# Reshaping a minibinder against a bacterial inorganic triphosphatase

Our target was a bacterial inorganic triphosphatase, with this sequence: MAREIERKFLVTGEEWKKLADKQIHFAQGYLNDIQQPGSKSSVRIRIEGEQANINIKSLEIGLSRDEYEYPVDLDDAKKMLKTLCVGPVIEKIRYYVTFESHIWEIDVFLGDNEGLIVAEVELASEDEALQLPDWAAKEVTEIPRYYNISLSQRPYCNWSDDEKDN

We began from a minibinder of 63 residues: QSRRFAISERQYERIREALFENLRRLLSGEITPDQFTARIEVVVEDEMQDAQDRFLRRLRARQ

The site lay across a set of target strands carrying Val43, Ile54, Ile56, Tyr68 and Tyr70. Around them were loop residues, including Leu31 and Lys40, and a helical stretch with Asp76, Met80 and Leu84.

Every structure here, and every effect on binding, came from computation rather than experiment. Each variant was built on the best design so far, the incumbent, and compared with it. The first incumbent was the starting design, which the model could not place reliably on the target.

## 1. Positions 16, 23, 27 and 40

We began with isoleucine in place of Arg16, tyrosine in place of Leu23 and glycine in place of Leu27, all in the binder's first helix, plus tryptophan in place of Ile40 in its second. The variant underperformed in silico. With neither design dependably positioned, contacts could not explain why.

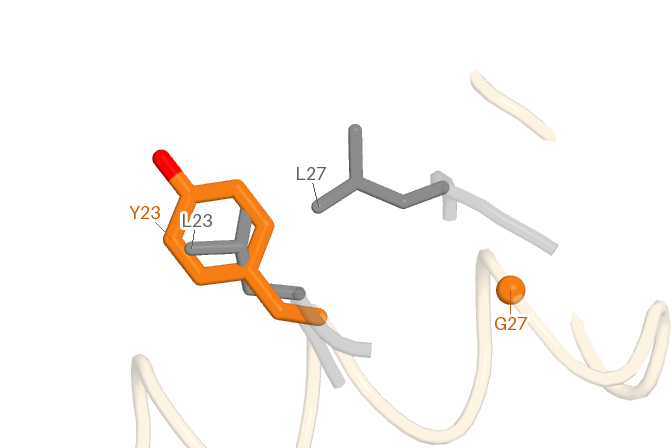
Glycine in place of Leu27 and tyrosine in place of Leu23, with the old binder overlaid on the new pose and no target residue near enough to draw; close-ups show old side chains gray, new ones orange and target residues blue. Throughout, dashed lines are the polar contacts of just the one model drawn; only those that persist from model to model count as bonds in the text.

## 2. Positions 12, 19, 40 and 41

Next came leucine in place of Tyr12, phenylalanine in place of Leu19, tyrosine in place of Ile40 and asparagine in place of Glu41. The predicted effect was negative. Again the binder's placement was uncertain, and no individual change could be blamed.

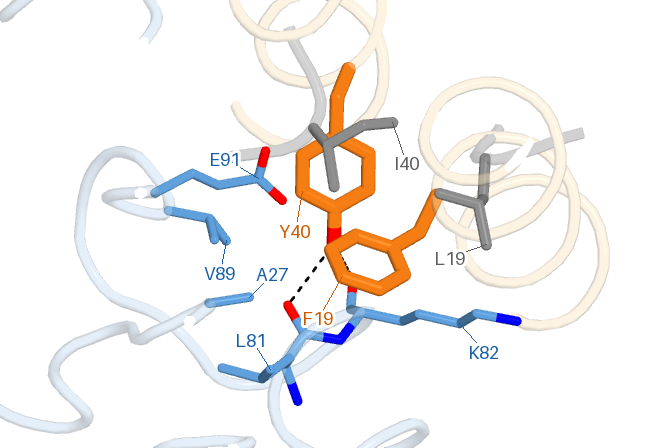
Phenylalanine in place of Leu19 and tyrosine in place of Ile40, with the old binder overlaid on the new pose, near target Ala27, Leu81, Lys82, Val89 and Glu91.

## 3. Position 28

With lysine in place of Ser28, in the first helix, the variant came out ahead in the prediction and became the incumbent. The binder now had a credible pose, yet Lys28 made no consistent contact with the target. Lysine favors helices more than serine does, so the benefit may have been indirect.

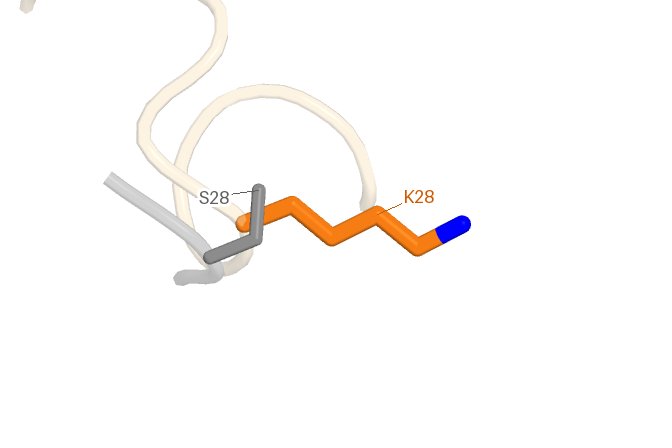
Lysine in place of Ser28, with no target residue near enough to draw.

## 4. Position 12

Leucine in place of Tyr12, this time alone, made the design far less likely to bind, by the model. The tyrosine had rested against target Tyr68 and Tyr70, hydrogen bonding to the backbone of Glu69 and, through its own backbone, to Tyr70. With leucine, the pose became unreliable. This incumbent seemed to depend on the ring or its hydroxyl.

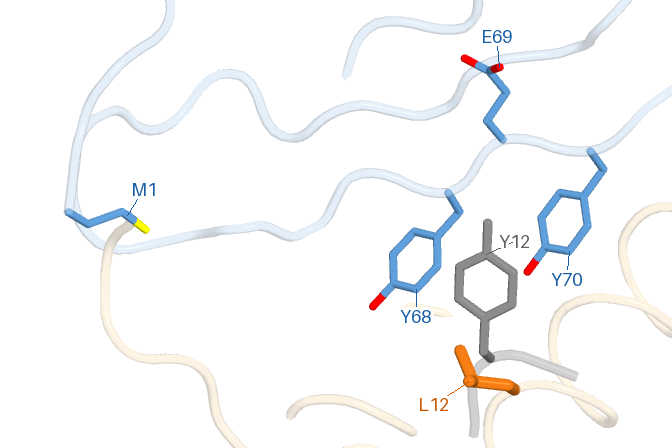
Leucine in place of Tyr12, beside target Tyr68, Glu69 and Tyr70.

## 5. Position 19

Glutamine in place of Leu19 underperformed badly in silico. From the first helix, the leucine had reached target Ile54, Ile56 and Tyr70, and without it the model could not settle the binder. A polar amide was probably a poor partner for that greasy patch.

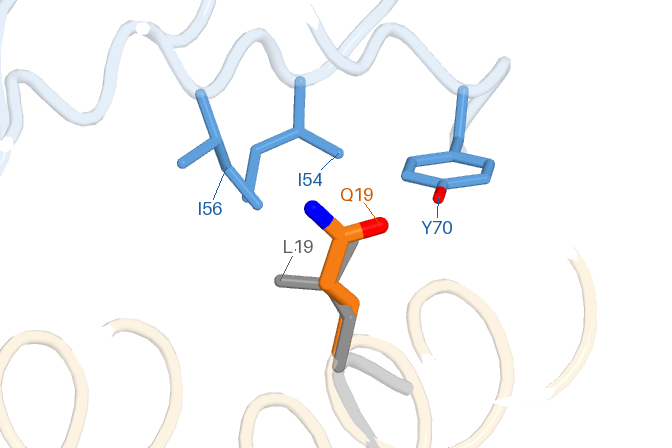
Glutamine in place of Leu19, overlaid on the earlier pose, with target Ile54, Ile56 and Tyr70.

## 6. Positions 3, 28, 36 and 48

This variant combined glutamate in place of Arg3, alanine in place of Lys28, valine in place of Phe36 and phenylalanine in place of Met48. It came out far behind in the prediction, with no dependable pose.

The binder's Arg3, in a loop, had formed a salt bridge with target Asp66, while also lying near the target's own Arg3. In the second helix, Phe36 had covered target Leu31 and Ile54, and Met48 had grazed Asp66 and Tyr68. The reversed charge, the lost ring and the removal of Lys28 were all plausible causes, but could not be separated.

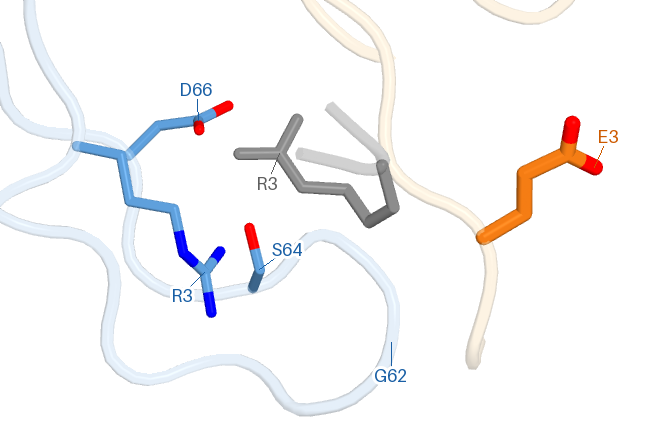
Glutamate in place of binder Arg3, overlaid on the earlier pose, with target Arg3, Ser64 and Asp66.

## 7. Position 16

For asparagine in place of Arg16, the predicted effect was strongly negative. The arginine had leaned from the first helix onto target Tyr70, and the variant could not be placed with confidence. Arginine's long chain can lie along an aromatic ring, whereas asparagine may have been too short, and is also less at home in a helix.

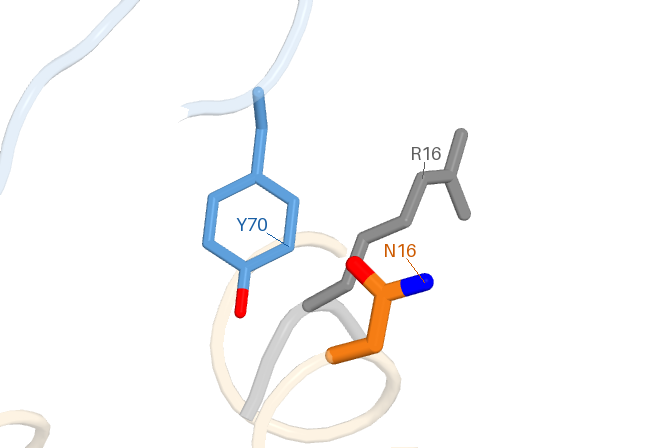
Asparagine in place of Arg16, beside target Tyr70.

## 8. Position 44

Isoleucine in place of Val44 outperformed the incumbent in silico and was carried forward. The valine, in the second helix, had touched target Tyr68; isoleucine kept that contact and also reached Ile56. Its extra carbon may have filled this hydrophobic space better. The gain came even though binder Ile40 left Ile56 and binder Glu41 lost a hydrogen bond to the backbone of target Lys40.

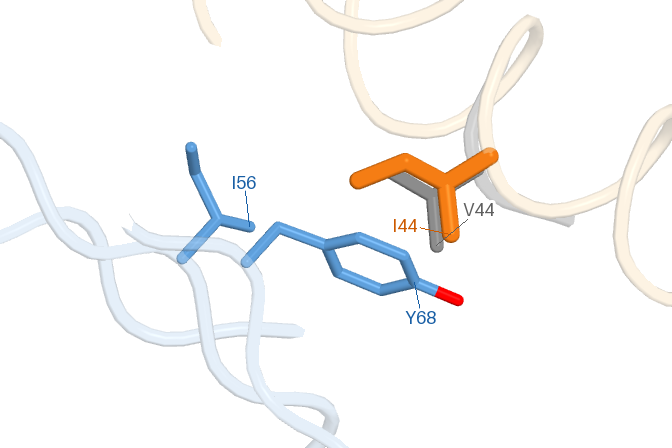
Isoleucine in place of Val44, with target Ile56 and Tyr68.

## 9. Position 27

Given glutamine in place of Leu27, the design was much less likely to bind, by the model. The leucine had sat against Asp76 and Met80 on the target's helix, with a backbone hydrogen bond to Lys79. Glutamine met Leu84 instead, and the pose shifted: binder Leu26 left Leu84, while Phe36 traded target Ile54 for Val43. A nonpolar side chain here probably helped hold the binder in register.

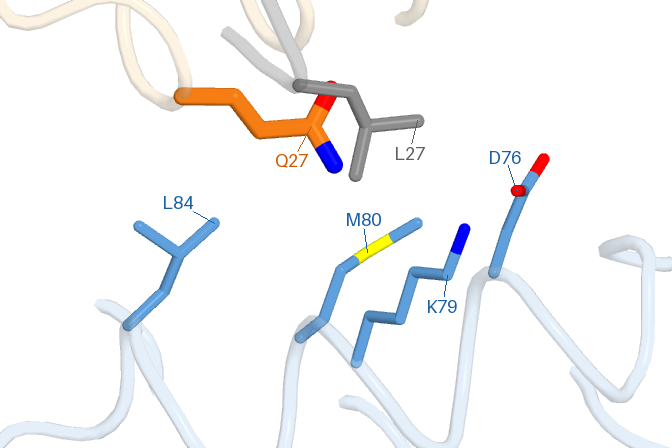
Glutamine in place of Leu27, with target Asp76, Lys79, Met80 and Leu84.

## 10. Position 26

Phenylalanine in place of Leu26 fell far behind in the prediction. The leucine had nestled against target Leu84, but the variant had no trustworthy pose. Both side chains are hydrophobic, so the likely problem was the size or rigidity of the ring.

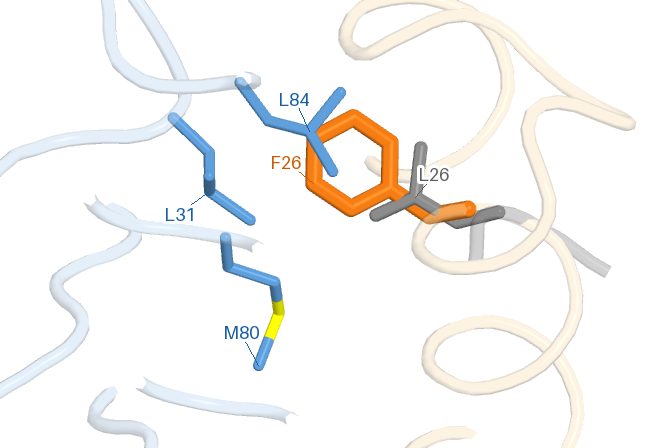
Phenylalanine in place of Leu26, overlaid on the earlier pose, with target Leu31, Met80 and Leu84.

## 11. Positions 7, 12, 19 and 34

Here we had leucine in place of Ile7, leucine in place of Tyr12, valine in place of Leu19 and alanine in place of Asp34. The predicted effect was positive, and all four changes entered the incumbent.

Leu7, in a loop, sat firmly against target Tyr68, which isoleucine had only brushed. Leu12 lost the tyrosine's hydrogen bonds and just skimmed Tyr68 and Tyr70. Val19 gave up Ile54 but kept Ile56 and Tyr70, while position 34 had no lasting contact before or after. Elsewhere, binder Leu23 replaced Phe20 against target Val72, and Phe36 gained Val43.

No single change could take the credit. But notice that Leu12, so costly alone, was tolerated in this company, perhaps because Leu7 now helped cover Tyr68.

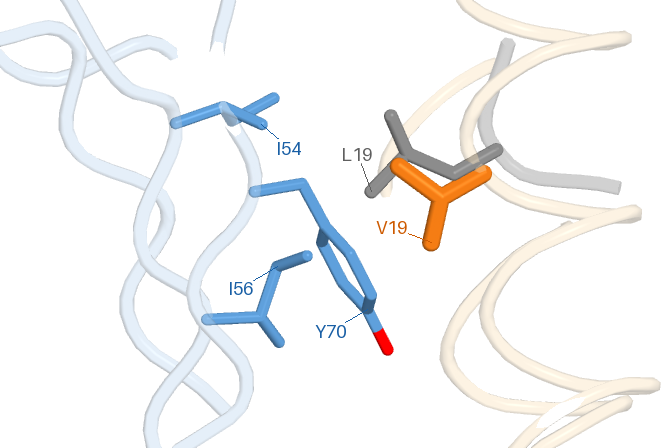
Valine in place of Leu19, with target Ile54, Ile56 and Tyr70.

## 12. Position 33

Glycine in place of Pro33 left the prediction about level, and the incumbent stayed. The proline, in the second helix, had touched target Leu31 and Leu84. Glycine only grazed Leu31, and binder Phe36 lost that residue too. These contacts appeared dispensable.

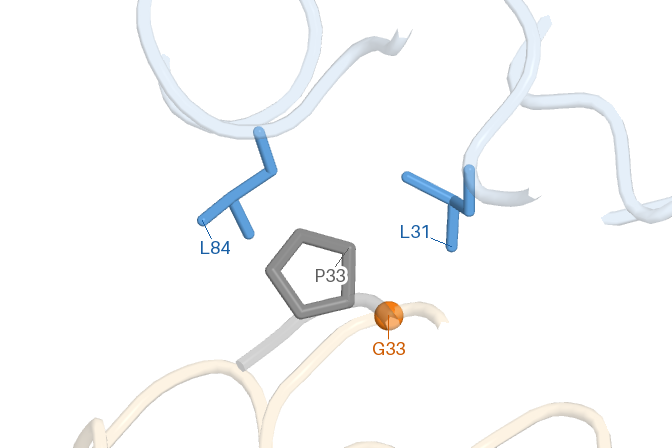
Glycine in place of Pro33, with target Leu31 and Leu84.

## 13. Position 20

With asparagine in place of Phe20, the design was about as likely to bind, by the model, and the change was not kept. The ring's contact with target Tyr70 disappeared. Binder Arg16 and Val19 also lay against that tyrosine, which may have made the phenylalanine redundant.

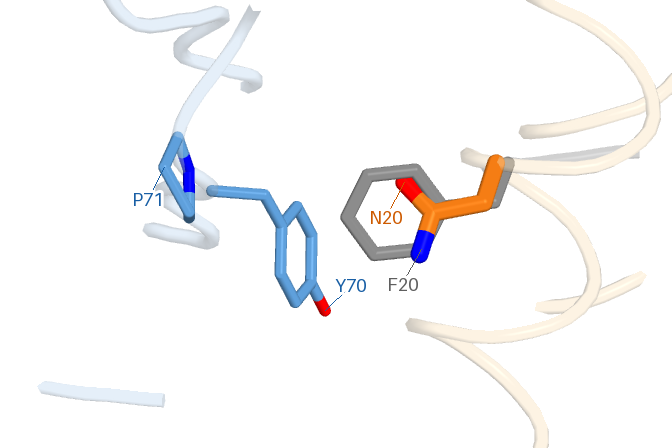
Asparagine in place of Phe20, with target Tyr70 and Pro71.

## 14. Position 44

Valine in place of Ile44, reversing the earlier change, underperformed in silico. In this background both side chains touched only target Tyr68, so the contacts did not explain the loss. Still, the model had now preferred isoleucine in two settings.

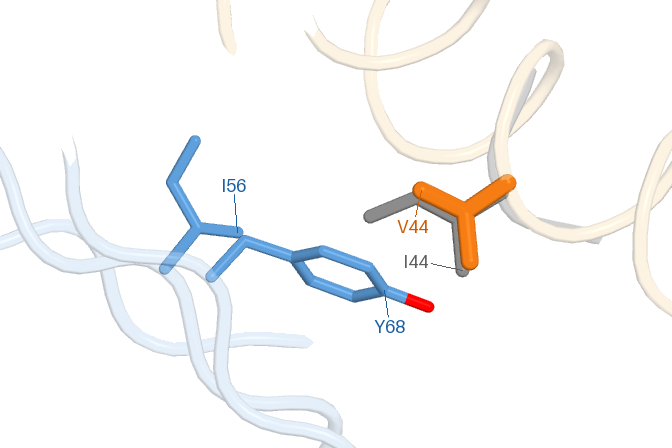
Valine in place of Ile44, with target Ile56 and Tyr68.

## 15. Position 4

The predicted effect of glutamine in place of Arg4 was neutral, so arginine remained. This loop residue had touched target Ser64 while sitting near the like charge of target Arg3; glutamine did neither. Relief from repulsion may have offset the lost contacts, which also included binder Leu23 with Val72 and binder Glu41 with Lys40.

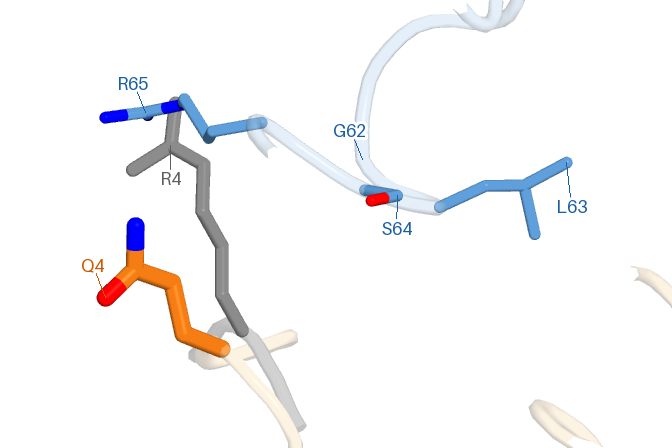
Glutamine in place of Arg4, beside the target stretch from Gly62 to Arg65.

## 16. Position 12

Arginine in place of Leu12 performed much like the incumbent in silico and was set aside. The leucine's faint contacts with target Tyr68 and Tyr70 vanished, suggesting that the interface no longer leaned on this position.

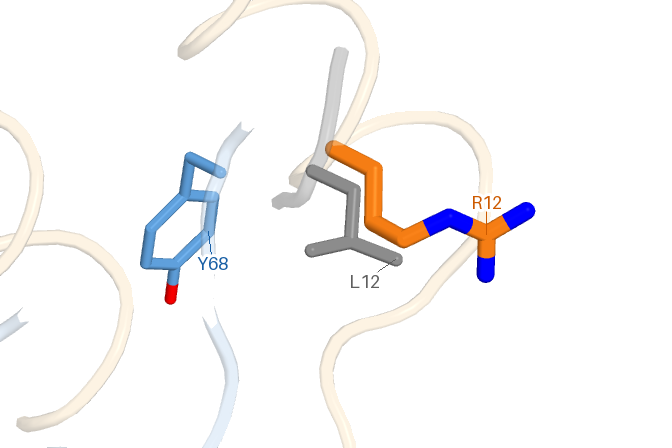
Arginine in place of Leu12, near target Tyr68.

## 17. Position 33

Isoleucine in place of Pro33 came out behind in the prediction. It touched target Leu31 and Leu84, just as proline had, but binder Phe36 lost both Leu31 and Val43, and Glu41 no longer lay against target Lys40. Since glycine was tolerated, the branched bulk may have disturbed the seating of the second helix.

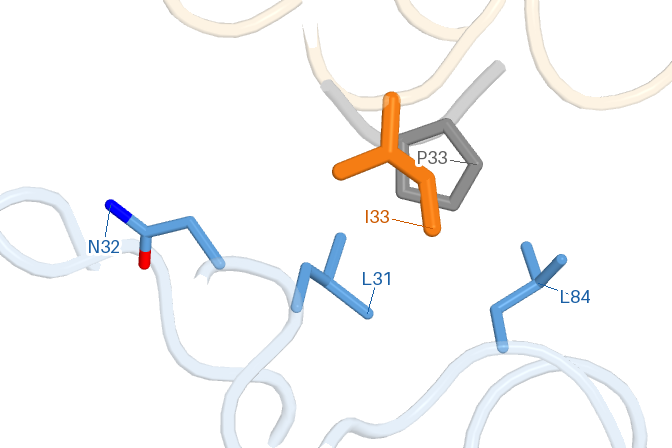
Isoleucine in place of Pro33, with target Leu31, Asn32 and Leu84.

## 18. Position 43

Leucine in place of the binder's Val43 made little difference to the prediction and was not adopted. Neither side chain consistently reached the target from the second helix. Binder Phe20 picked up target Pro71, without evident benefit.

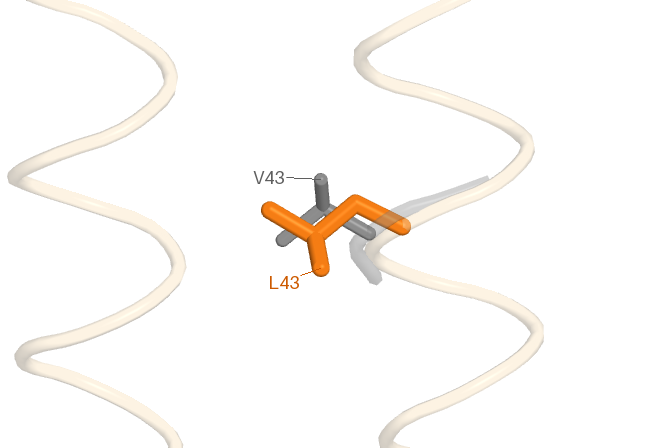
Leucine in place of binder Val43, with no target residue near enough to draw.

## 19. Position 2

With asparagine in place of Ser2, predicted binding was essentially unchanged, and the incumbent stood. Neither of these small polar residues held on to the target from the binder's opening loop.

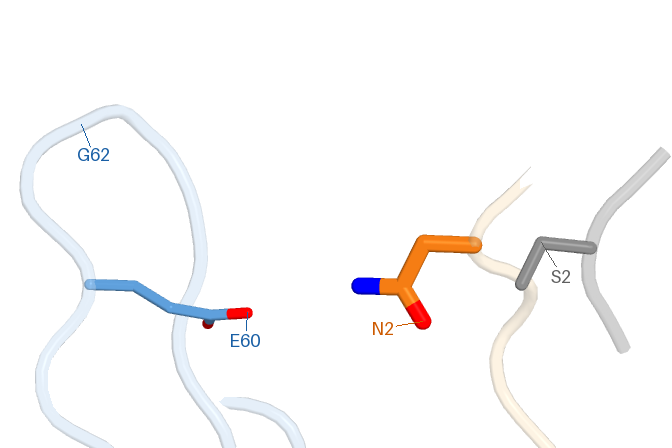
Asparagine in place of Ser2, near target Glu60 and Gly62.

## The resulting design

The best design overall was variant 11, carrying Leu7, Leu12, Val19, Lys28, Ala34 and Ile44. It far outperformed the start in silico, with a confidently modelled interface.

Its sequence was: QSRRFALSERQLERIREAVFENLRRLLKGEITPAQFTARIEVVIEDEMQDAQDRFLRRLRARQ

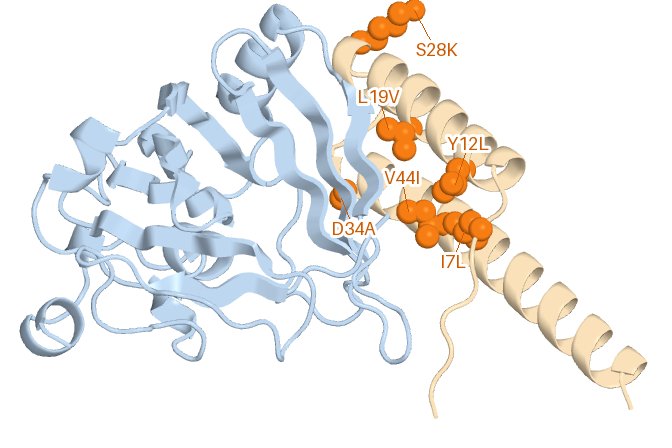
The whole final complex, with the target pale blue, the binder pale orange and side chains that differ from the start as orange spheres.

## What this target wanted

The predictions favored a largely hydrophobic face spread over both binder helices. Leu7, Ile15 and Ile44 covered target Tyr68, with isoleucine preferred to valine at 44. Position 19 suited an aliphatic side chain against target Ile56 and Tyr70, and position 16 suited a long arginine along Tyr70. Leucines at 23, 26 and 27 met the target's Met80 and Leu84.

From the second helix, Phe36 lay against target Leu31, Val43 and Ile54, and Ile40 against Ile56. Binder Glu41 hydrogen bonded with target Lys40 and Ser41, and Glu45 formed a salt bridge with Lys40. None of these binder residues was tested alone. Lysine at 28 was favored over serine despite having no lasting contact.

The predictions argued against glutamine at 19 or 27, asparagine at 16, and added bulk at 26 or 33. They tolerated the substitutions tried at 2, 4, 20 and 43, and they favored giving up Tyr12 only alongside other changes.